The target was the polymerase beta nucleotidyltransferase domain-containing protein of an unclassified Nitratiruptor.

Target sequence: MFDKSTIVEKLKSYFSTKQEIKFAYLFGSVASDKAFSLSDIDIAVMCSKKCNVMELMAQLSYLLKFDEVEVVDLSQTHNLRLIKEIIQKGIVLKDSPTREEWELQKYHQALDFINHTKVIYGY

Starting minibinder sequence: QSVEELAREVYKVLKEELEKAGGKNPSKRAKAIRELAIAVADLFKKYRGNKEFLRTAVKVALRRIFRKYGIPVVDDDIVDKIMKAIEKELQ

Here is the predicted structure of the unmutated complex.
């Protein structure tokens, strides 16, 4: 596995050429400096249309010379805990104005869920 | 043509290799083999000039599809057999 700075540089360069990808993050143990030789490289993407996740995993695995690359399609992910981790601890690999709008939408979704739970408990 | 021939050969390889491995859920296995044969044929069509990439792409496709259907992780022997089928169709 390349070191973190090399991984980030290669991924930023790769994603800069991909018009179909709106924004992307590196997350998980590599992003948090907790990776070891058997760790996955975890990448989250938002595509302008449905992602071809298998082809993307293949291209990234080839680029990084590493077999255990995992790709999360943010348009298909409903796990708010995972999304929170990605937003809070991820490294932005490709940015766009739609990324900040998407993060705000997810933050409001999390707050609405918490506030609904507080109402049920009778604040 | 060669894409269709590759898909049939990949299907045959996977069926033989997965029958040797045995296991459970033959219906899920049949679906995984079919889906993988199609995926390999599509990758070949798009990337036929790049064997090094195709090897990586085949390995990724195997891992993802077999995880989708709950089939144990595949070894490099199956990748090598699929790559031999790809090389035959490149001649």
């Amino acid at each position: 596995m390349f070191d973190k700075s090399t991984i980030v540089e290669k991924l930023k360069s790769y994603f800069s050429t991909k018009q179909e990808i709106k924004f992307a993050y590196l997350f998980g143990s590599v992003a948090s400096d907790k990776a070891f030789s058997l760790s996955d490289i975890d990448i989250a993407v938002m595509c302008s249309k449905k992602c071809n996740v298998m082809e993307l995993m293949a291209q990234l695995s080839y680029l990084l010379k590493f077999d255990e690359v995992e790709v999360v399609d943010l348009s298909q992910t409903h796990n708010l805990r995972l999304i929170k981790e990605i937003i809070q601890k991820g490294i932005v690999l490709k940015d766009s104005p739609t990324r900040e709008e998407w993060e705000l939408q997810k933050y409001h979704q999390a707050l609405d869920f918490i506030n609904h739970t507080k109402v049920i408990y009778g604040y | 043509q060669s894409v269709e021939e590759l898909a049939r050969e990949v299907y045959k390889v996977l069926k033989e290799e997965l029958e040797k491995a045995g296991g459970k859920n033959p219906s899920k296995r049949a679906k995984a083999i079919r889906e993988l044969a199609i995926a390999v044929a599509d990758l070949f069509k798009k990337y036929r000039g790049n064997k090094e990439f195709l090897r990586t792409a085949v390995k990724v496709a195997l891992r993802r599809i077999f995880r989708k259907y709950g089939i144990p992780v595949v070894d490099d022997d199956i990748v090598d057999k699929i790559m031999k089928a790809i090389e035959k169709e490149l001649q």

All structures and outcomes described here were computed, and none was confirmed by experiment.

The first candidate carried F53Y in the binder's third helix, where the phenylalanine lay against A58, Q59 and Y62 of the target. Upon this substitution, the complex was predicted to form less readily. The candidate could not be placed on the target with confidence, so the cost of the added hydroxyl could not be traced to any contact.

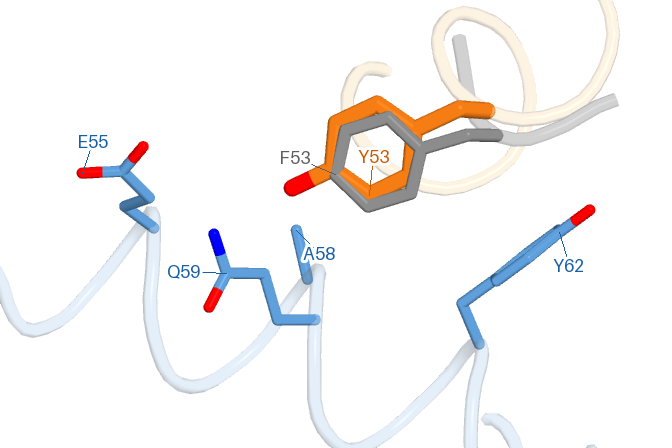
F53Y beside target residues E55, A58, Q59 and Y62, with the old side chain in gray, the new one in orange and the target's residues in blue. The close-ups each come from a single predicted structure, whose polar contacts are dashed; the text counts only contacts that most of the models share.

R67T, in the same helix, replaced an arginine that formed a salt bridge with target E70. Carrying it, the binder was predicted to bind much like the starting design, which was retained. The threonine made no persistent contact, and binder I65 lost touch with target M54, suggesting that neither interaction was essential.

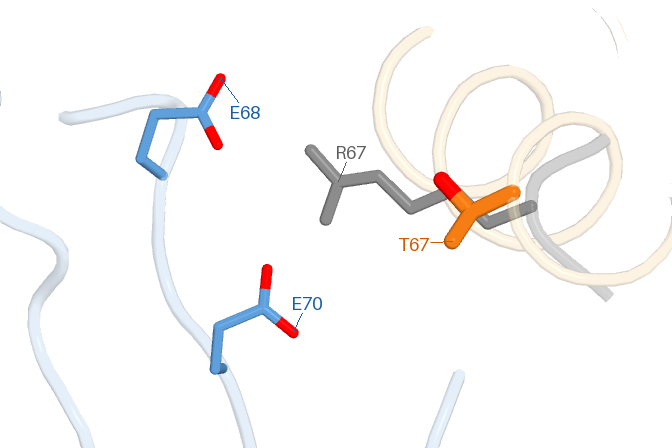
R67T with target residues E68 and E70.

E52W, also in the third helix, replaced a glutamate that rested against target Y62 and hydrogen-bonded to it. The computed outcome was a less stable complex. The tryptophan only grazed Y62, so its bulky ring apparently gave up the polar contact without gaining useful packing.

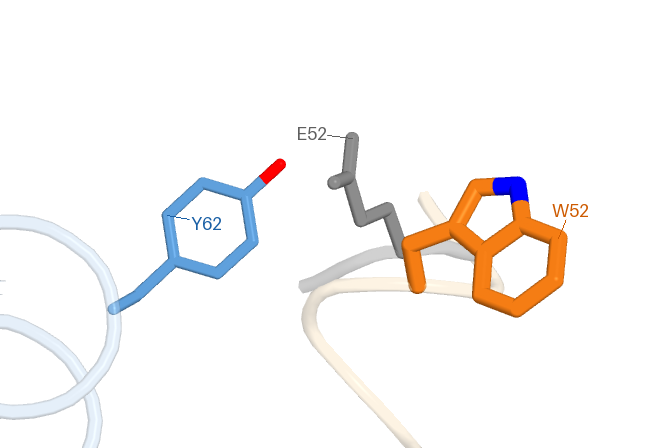
E52W with target residue Y62.

The next candidate combined F53Y/K59R/R63K. Besides the contacts of binder F53, this involved the salt bridge from K59 to target D67 and the network of R63, which lay along target E68, paired with E68 and E70, and hydrogen-bonded to the backbone of D67 and V69. The prediction pointed to a probable loss in affinity. Y53 and R59 preserved their predecessors' contacts, whereas K63 kept only the salt bridges. Elsewhere, binder T56 gained contact with target A58, but binder Y47 lost its hydrogen bond to Q59 and its packing with E55, and binder A61 parted from M54. The loss could not be assigned to any one substitution.

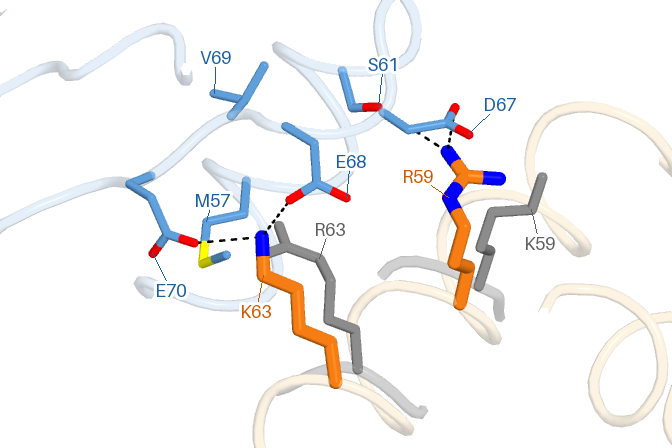
R63K and K59R with target residues M57, S61 and D67 to E70.

R63A then removed that arginine's side chain, which had reached target residues D67 to E70. Against the target, this form was predicted to perform on a par with the starting design, and it was not adopted. Alanine made no lasting contact, and binder I65 again left target M54. Extensive as the network was, it seemed to contribute little overall, perhaps because water competes well for exposed polar groups.

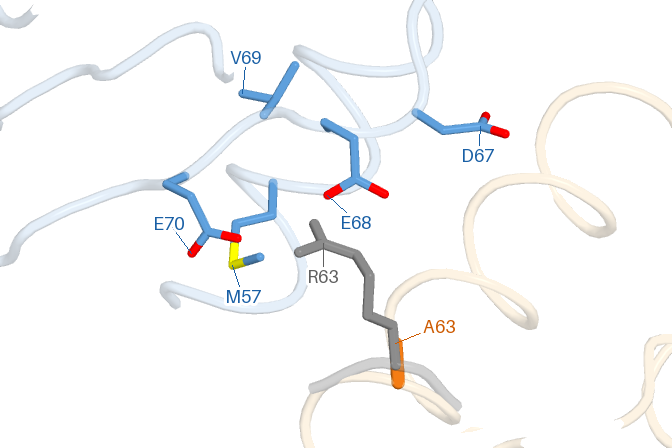
R63A with target residues M57 and D67 to E70.

F53E/K59L/I65L altered the binder's contacts with the target's A58, Q59 and Y62 patch, with D67 and with M54, respectively. The complex was predicted to form far less readily, and no reliable binding geometry emerged. Placing a charge on a largely nonpolar patch and removing the partner of D67 were both plausible causes, but this candidate could not separate them.

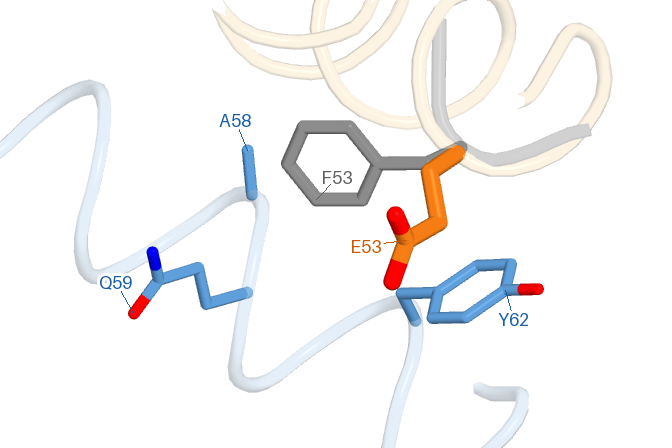
F53E with target residues A58, Q59 and Y62, with the candidate laid onto the earlier design's pose.

T56S/R63Y/R64I changed the binder's R63 together with T56, which touched target S61 and Y62, and R64, which lay across target V53, M54 and M57. With these substitutions, the binder was expected to bind far worse than the starting design. Its position on the target was again uncertain. Since R63 had been dispensable, the shorter side chains at 56 and 64 may have left gaps, although the bulk of Y63 could also have interfered.

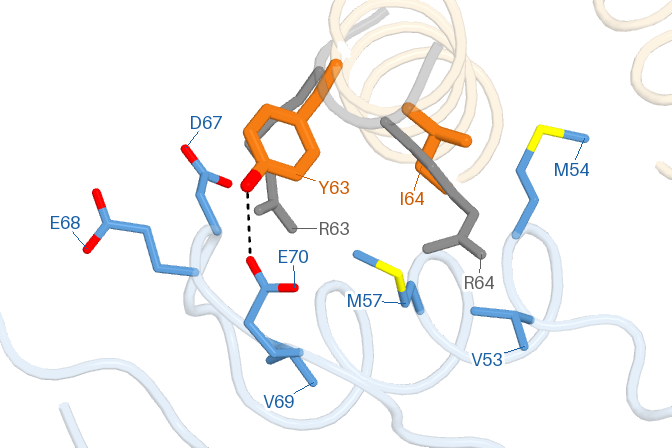
R63Y and R64I with target residues V53, M54, M57 and D67 to E70.

L43S/K59R/R64Y replaced a second-helix leucine that had no regular target contact, the lysine paired with target D67, and the arginine covering target V53, M54 and M57. The modelled effect was to stabilize the complex, and this candidate became the best design so far. S43 stayed clear of the target, R59 maintained the salt bridge and Y64 covered the same residues as before, while packing between binder Y47 and target E55, and between binder A61 and target M54, was lost. An aromatic ring plausibly suited the valine and methionines better than a charged side chain had, but none of the substitutions was tested alone.

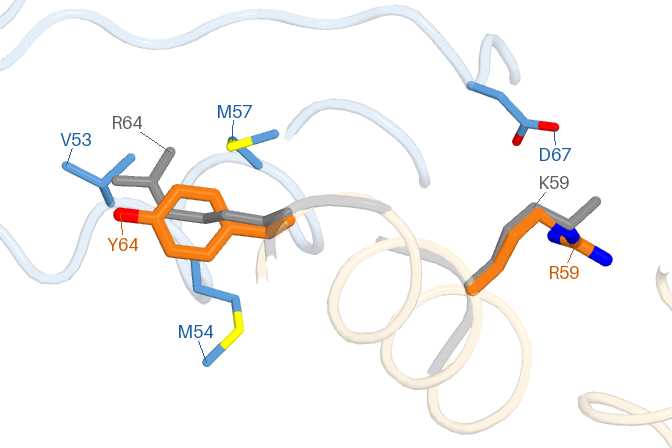
R64Y and K59R with target residues V53, M54, M57 and D67.

On this new background, F53M/A57N/I65F replaced the binder's ring on target A58, Q59 and Y62, a third-helix alanine that skimmed A58, and the isoleucine against M54. A large drop in affinity was predicted. M53 reached only Y62, N57 remained marginal to A58, and F65 scarcely met M54. Poorer coverage of the target helix was a likely contributor, as was the polar asparagine beside a nonpolar surface.

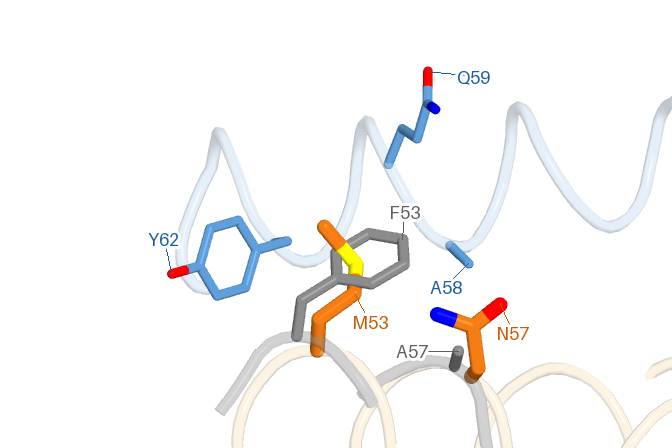
F53M and A57N with target residues A58, Q59 and Y62.

A61I enlarged a third-helix alanine that now only brushed target M54. This form was predicted to perform worse than the best design so far. The isoleucine did make firmer contact with M54, so the contacts did not explain the loss; its β-branched shape may have fitted poorly at this point on the helix.

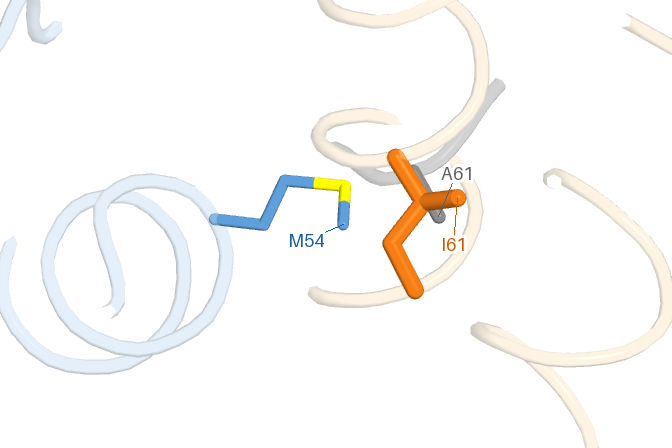
A61I with target residue M54.

F53Y was then applied to the binder bearing L43S/K59R/R64Y, in which the phenylalanine still lay on target A58, Q59 and Y62. The complex was predicted to form more readily, and the substitution was carried forward. Tyrosine held the same contacts, binder loop residue N50 gained a hydrogen bond to target Y62, and binder A61 settled back against M54. As the same substitution had been unfavorable in the starting design, its value appeared to depend on the surrounding residues, possibly through a small shift in how the helices met.

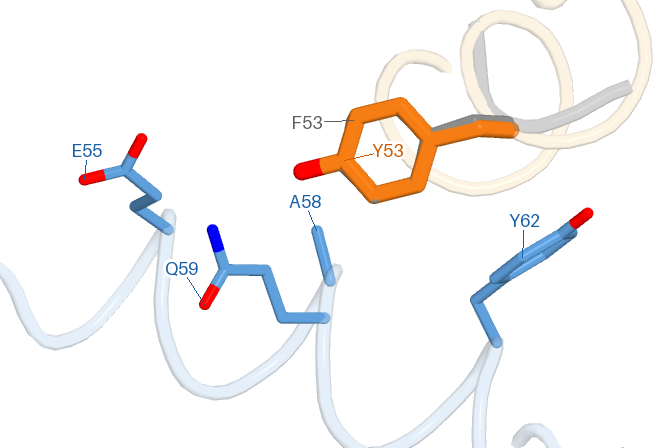
F53Y with target residues E55, A58, Q59 and Y62.

E52Q neutralized a binder glutamate that by now made only glancing contact with target Y62. Predicted binding resembled that of the best design so far, which was kept. Glutamine was equally peripheral, and binder A61 lost its packing with target M54. The negative charge therefore seemed unimportant here.

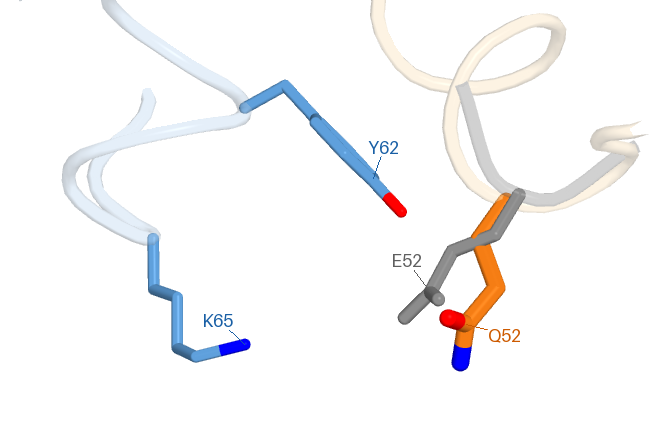
E52Q with target residues Y62 and K65.

R59L exchanged the binder arginine paired with target D67 for a nonpolar residue. In the computed result, the complex was greatly destabilized. Leucine found no stable partner on the target. Because lysine and arginine had each formed the salt bridge, and both candidates with leucine here fared very poorly, a positive charge facing D67 appeared to be important.

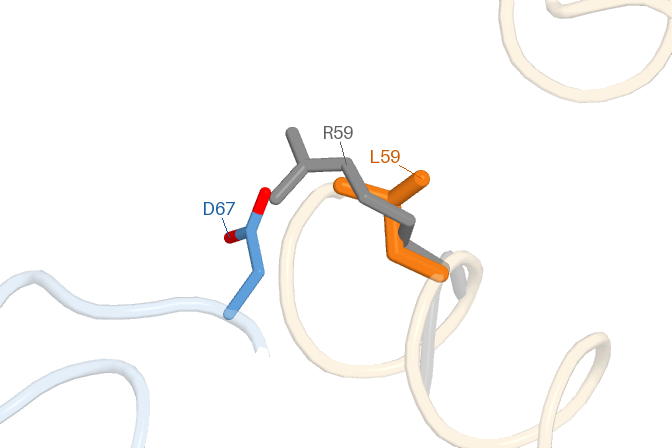
R59L with target residue D67.

Y53Q removed the binder's ring from target A58, Q59 and Y62. The prediction suggested no real difference in affinity, and tyrosine was retained. Glutamine touched only Y62; binder Y47 lost its hydrogen bond to target E55, and binder A61 its contact with M54. A new salt bridge from binder E52 to target K65 may have compensated, and a ring at 53 was evidently not obligatory.

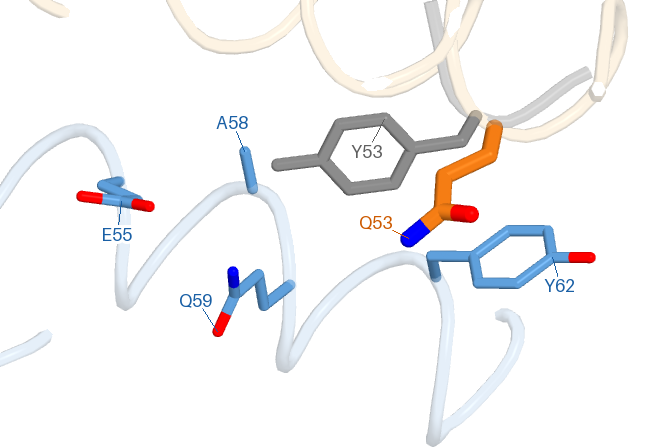
Y53Q with target residues E55, A58, Q59 and Y62.

P72R changed a binder loop proline that made no sustained contact with the target. This form was predicted to perform about as well as the best design so far and was set aside. The arginine also stayed out of reach, which probably explained its lack of effect, although contact between binder A61 and target M54 lapsed.

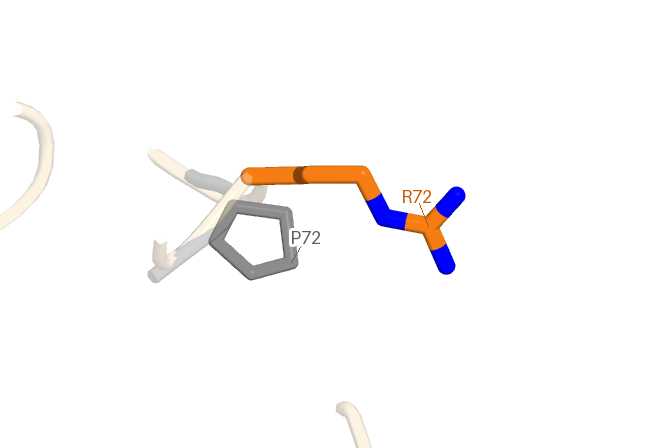
P72R, with no target residue close enough to be drawn.

E52R/Y53F/R67Q altered the binder's glutamate at the edge of target Y62, its tyrosine on A58, Q59 and Y62, and its arginine paired with E70. The complex was predicted to form much less readily. R52 only skimmed Y62, F53 kept the ring contacts, and Q67 disengaged. Binder T56 gained contact with target A58, but the hydrogen bond from binder N50 to Y62 and the packing of binder A61 with M54 disappeared. Reverting the tyrosine probably cost something, and R52 may have been repelled by target K65, though their shares were not resolved.

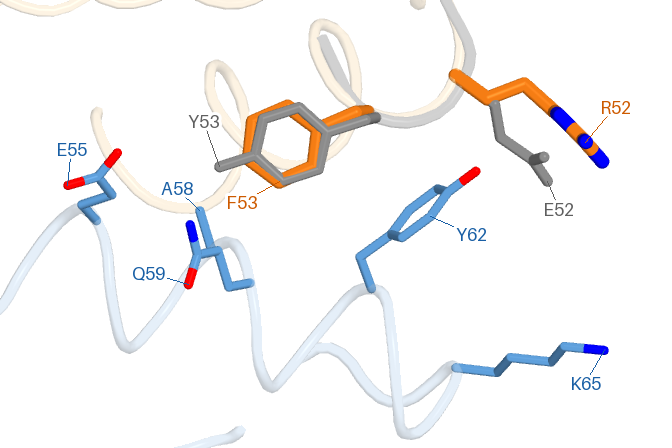
Y53F and E52R with target residues E55, A58, Q59, Y62 and K65.

A61F introduced a ring where the binder's alanine lay against target M54. Carrying it, the binder was predicted to bind better than the best design so far, and it was adopted. Phenylalanine contacted both M54 and A58 of the target, while binder A39 lost touch with M54. The flat ring probably spanned this nonpolar surface in a way that isoleucine, tried on an earlier background, had not.

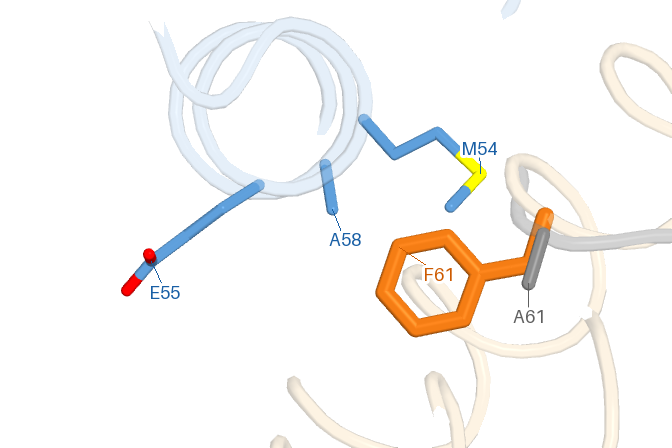
A61F with target residues M54, E55 and A58.

This last candidate was the best overall. It differed from the start by L43S/F53Y/K59R/A61F/R64Y, had a confidently modelled interface, and was predicted to bind far better than the starting design.

Final sequence: QSVEELAREVYKVLKEELEKAGGKNPSKRAKAIRELAIAVADSFKKYRGNKEYLRTAVRVFLRYIFRKYGIPVVDDDIVDKIMKAIEKELQ

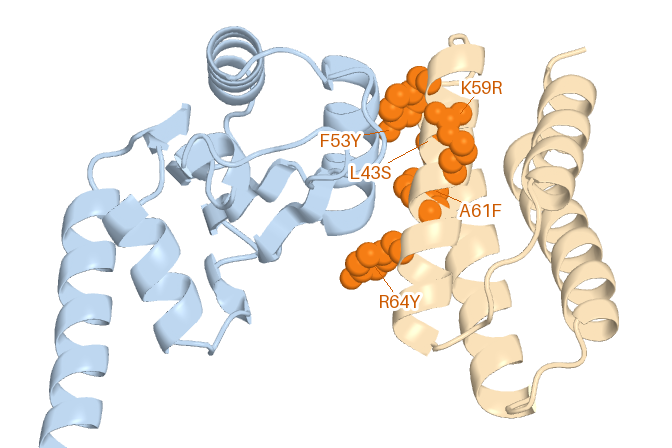
The whole final complex, with the target in pale blue, the binder in pale orange and the side chains that differ from the start as orange spheres.

Taken together, the predictions favored a binder whose third helix covered the target's nonpolar V53, M54, M57 and A58 and offered a positive charge to D67. Phenylalanine at binder position 61 and a basic residue at 59 had the most direct support. Tyrosine at 64 was supported only as part of a combination, and tyrosine at 53 was favored only once L43S/K59R/R64Y was present, with glutamine there doing about as well. T56, V60 and I65 completed the binder's packing, while K46, Y47 and N50 supplied polar contacts to target E55, Q59 and Y62, although none of these binder residues was tested alone. The binder's R63 and R67 were each dispensable in the starting design despite their salt bridges, and arginine at 72 added nothing. The predictions argued against leucine at 59, isoleucine at 61 and tryptophan at 52 and, less directly, against a negative charge at 53 or a positive one at 52.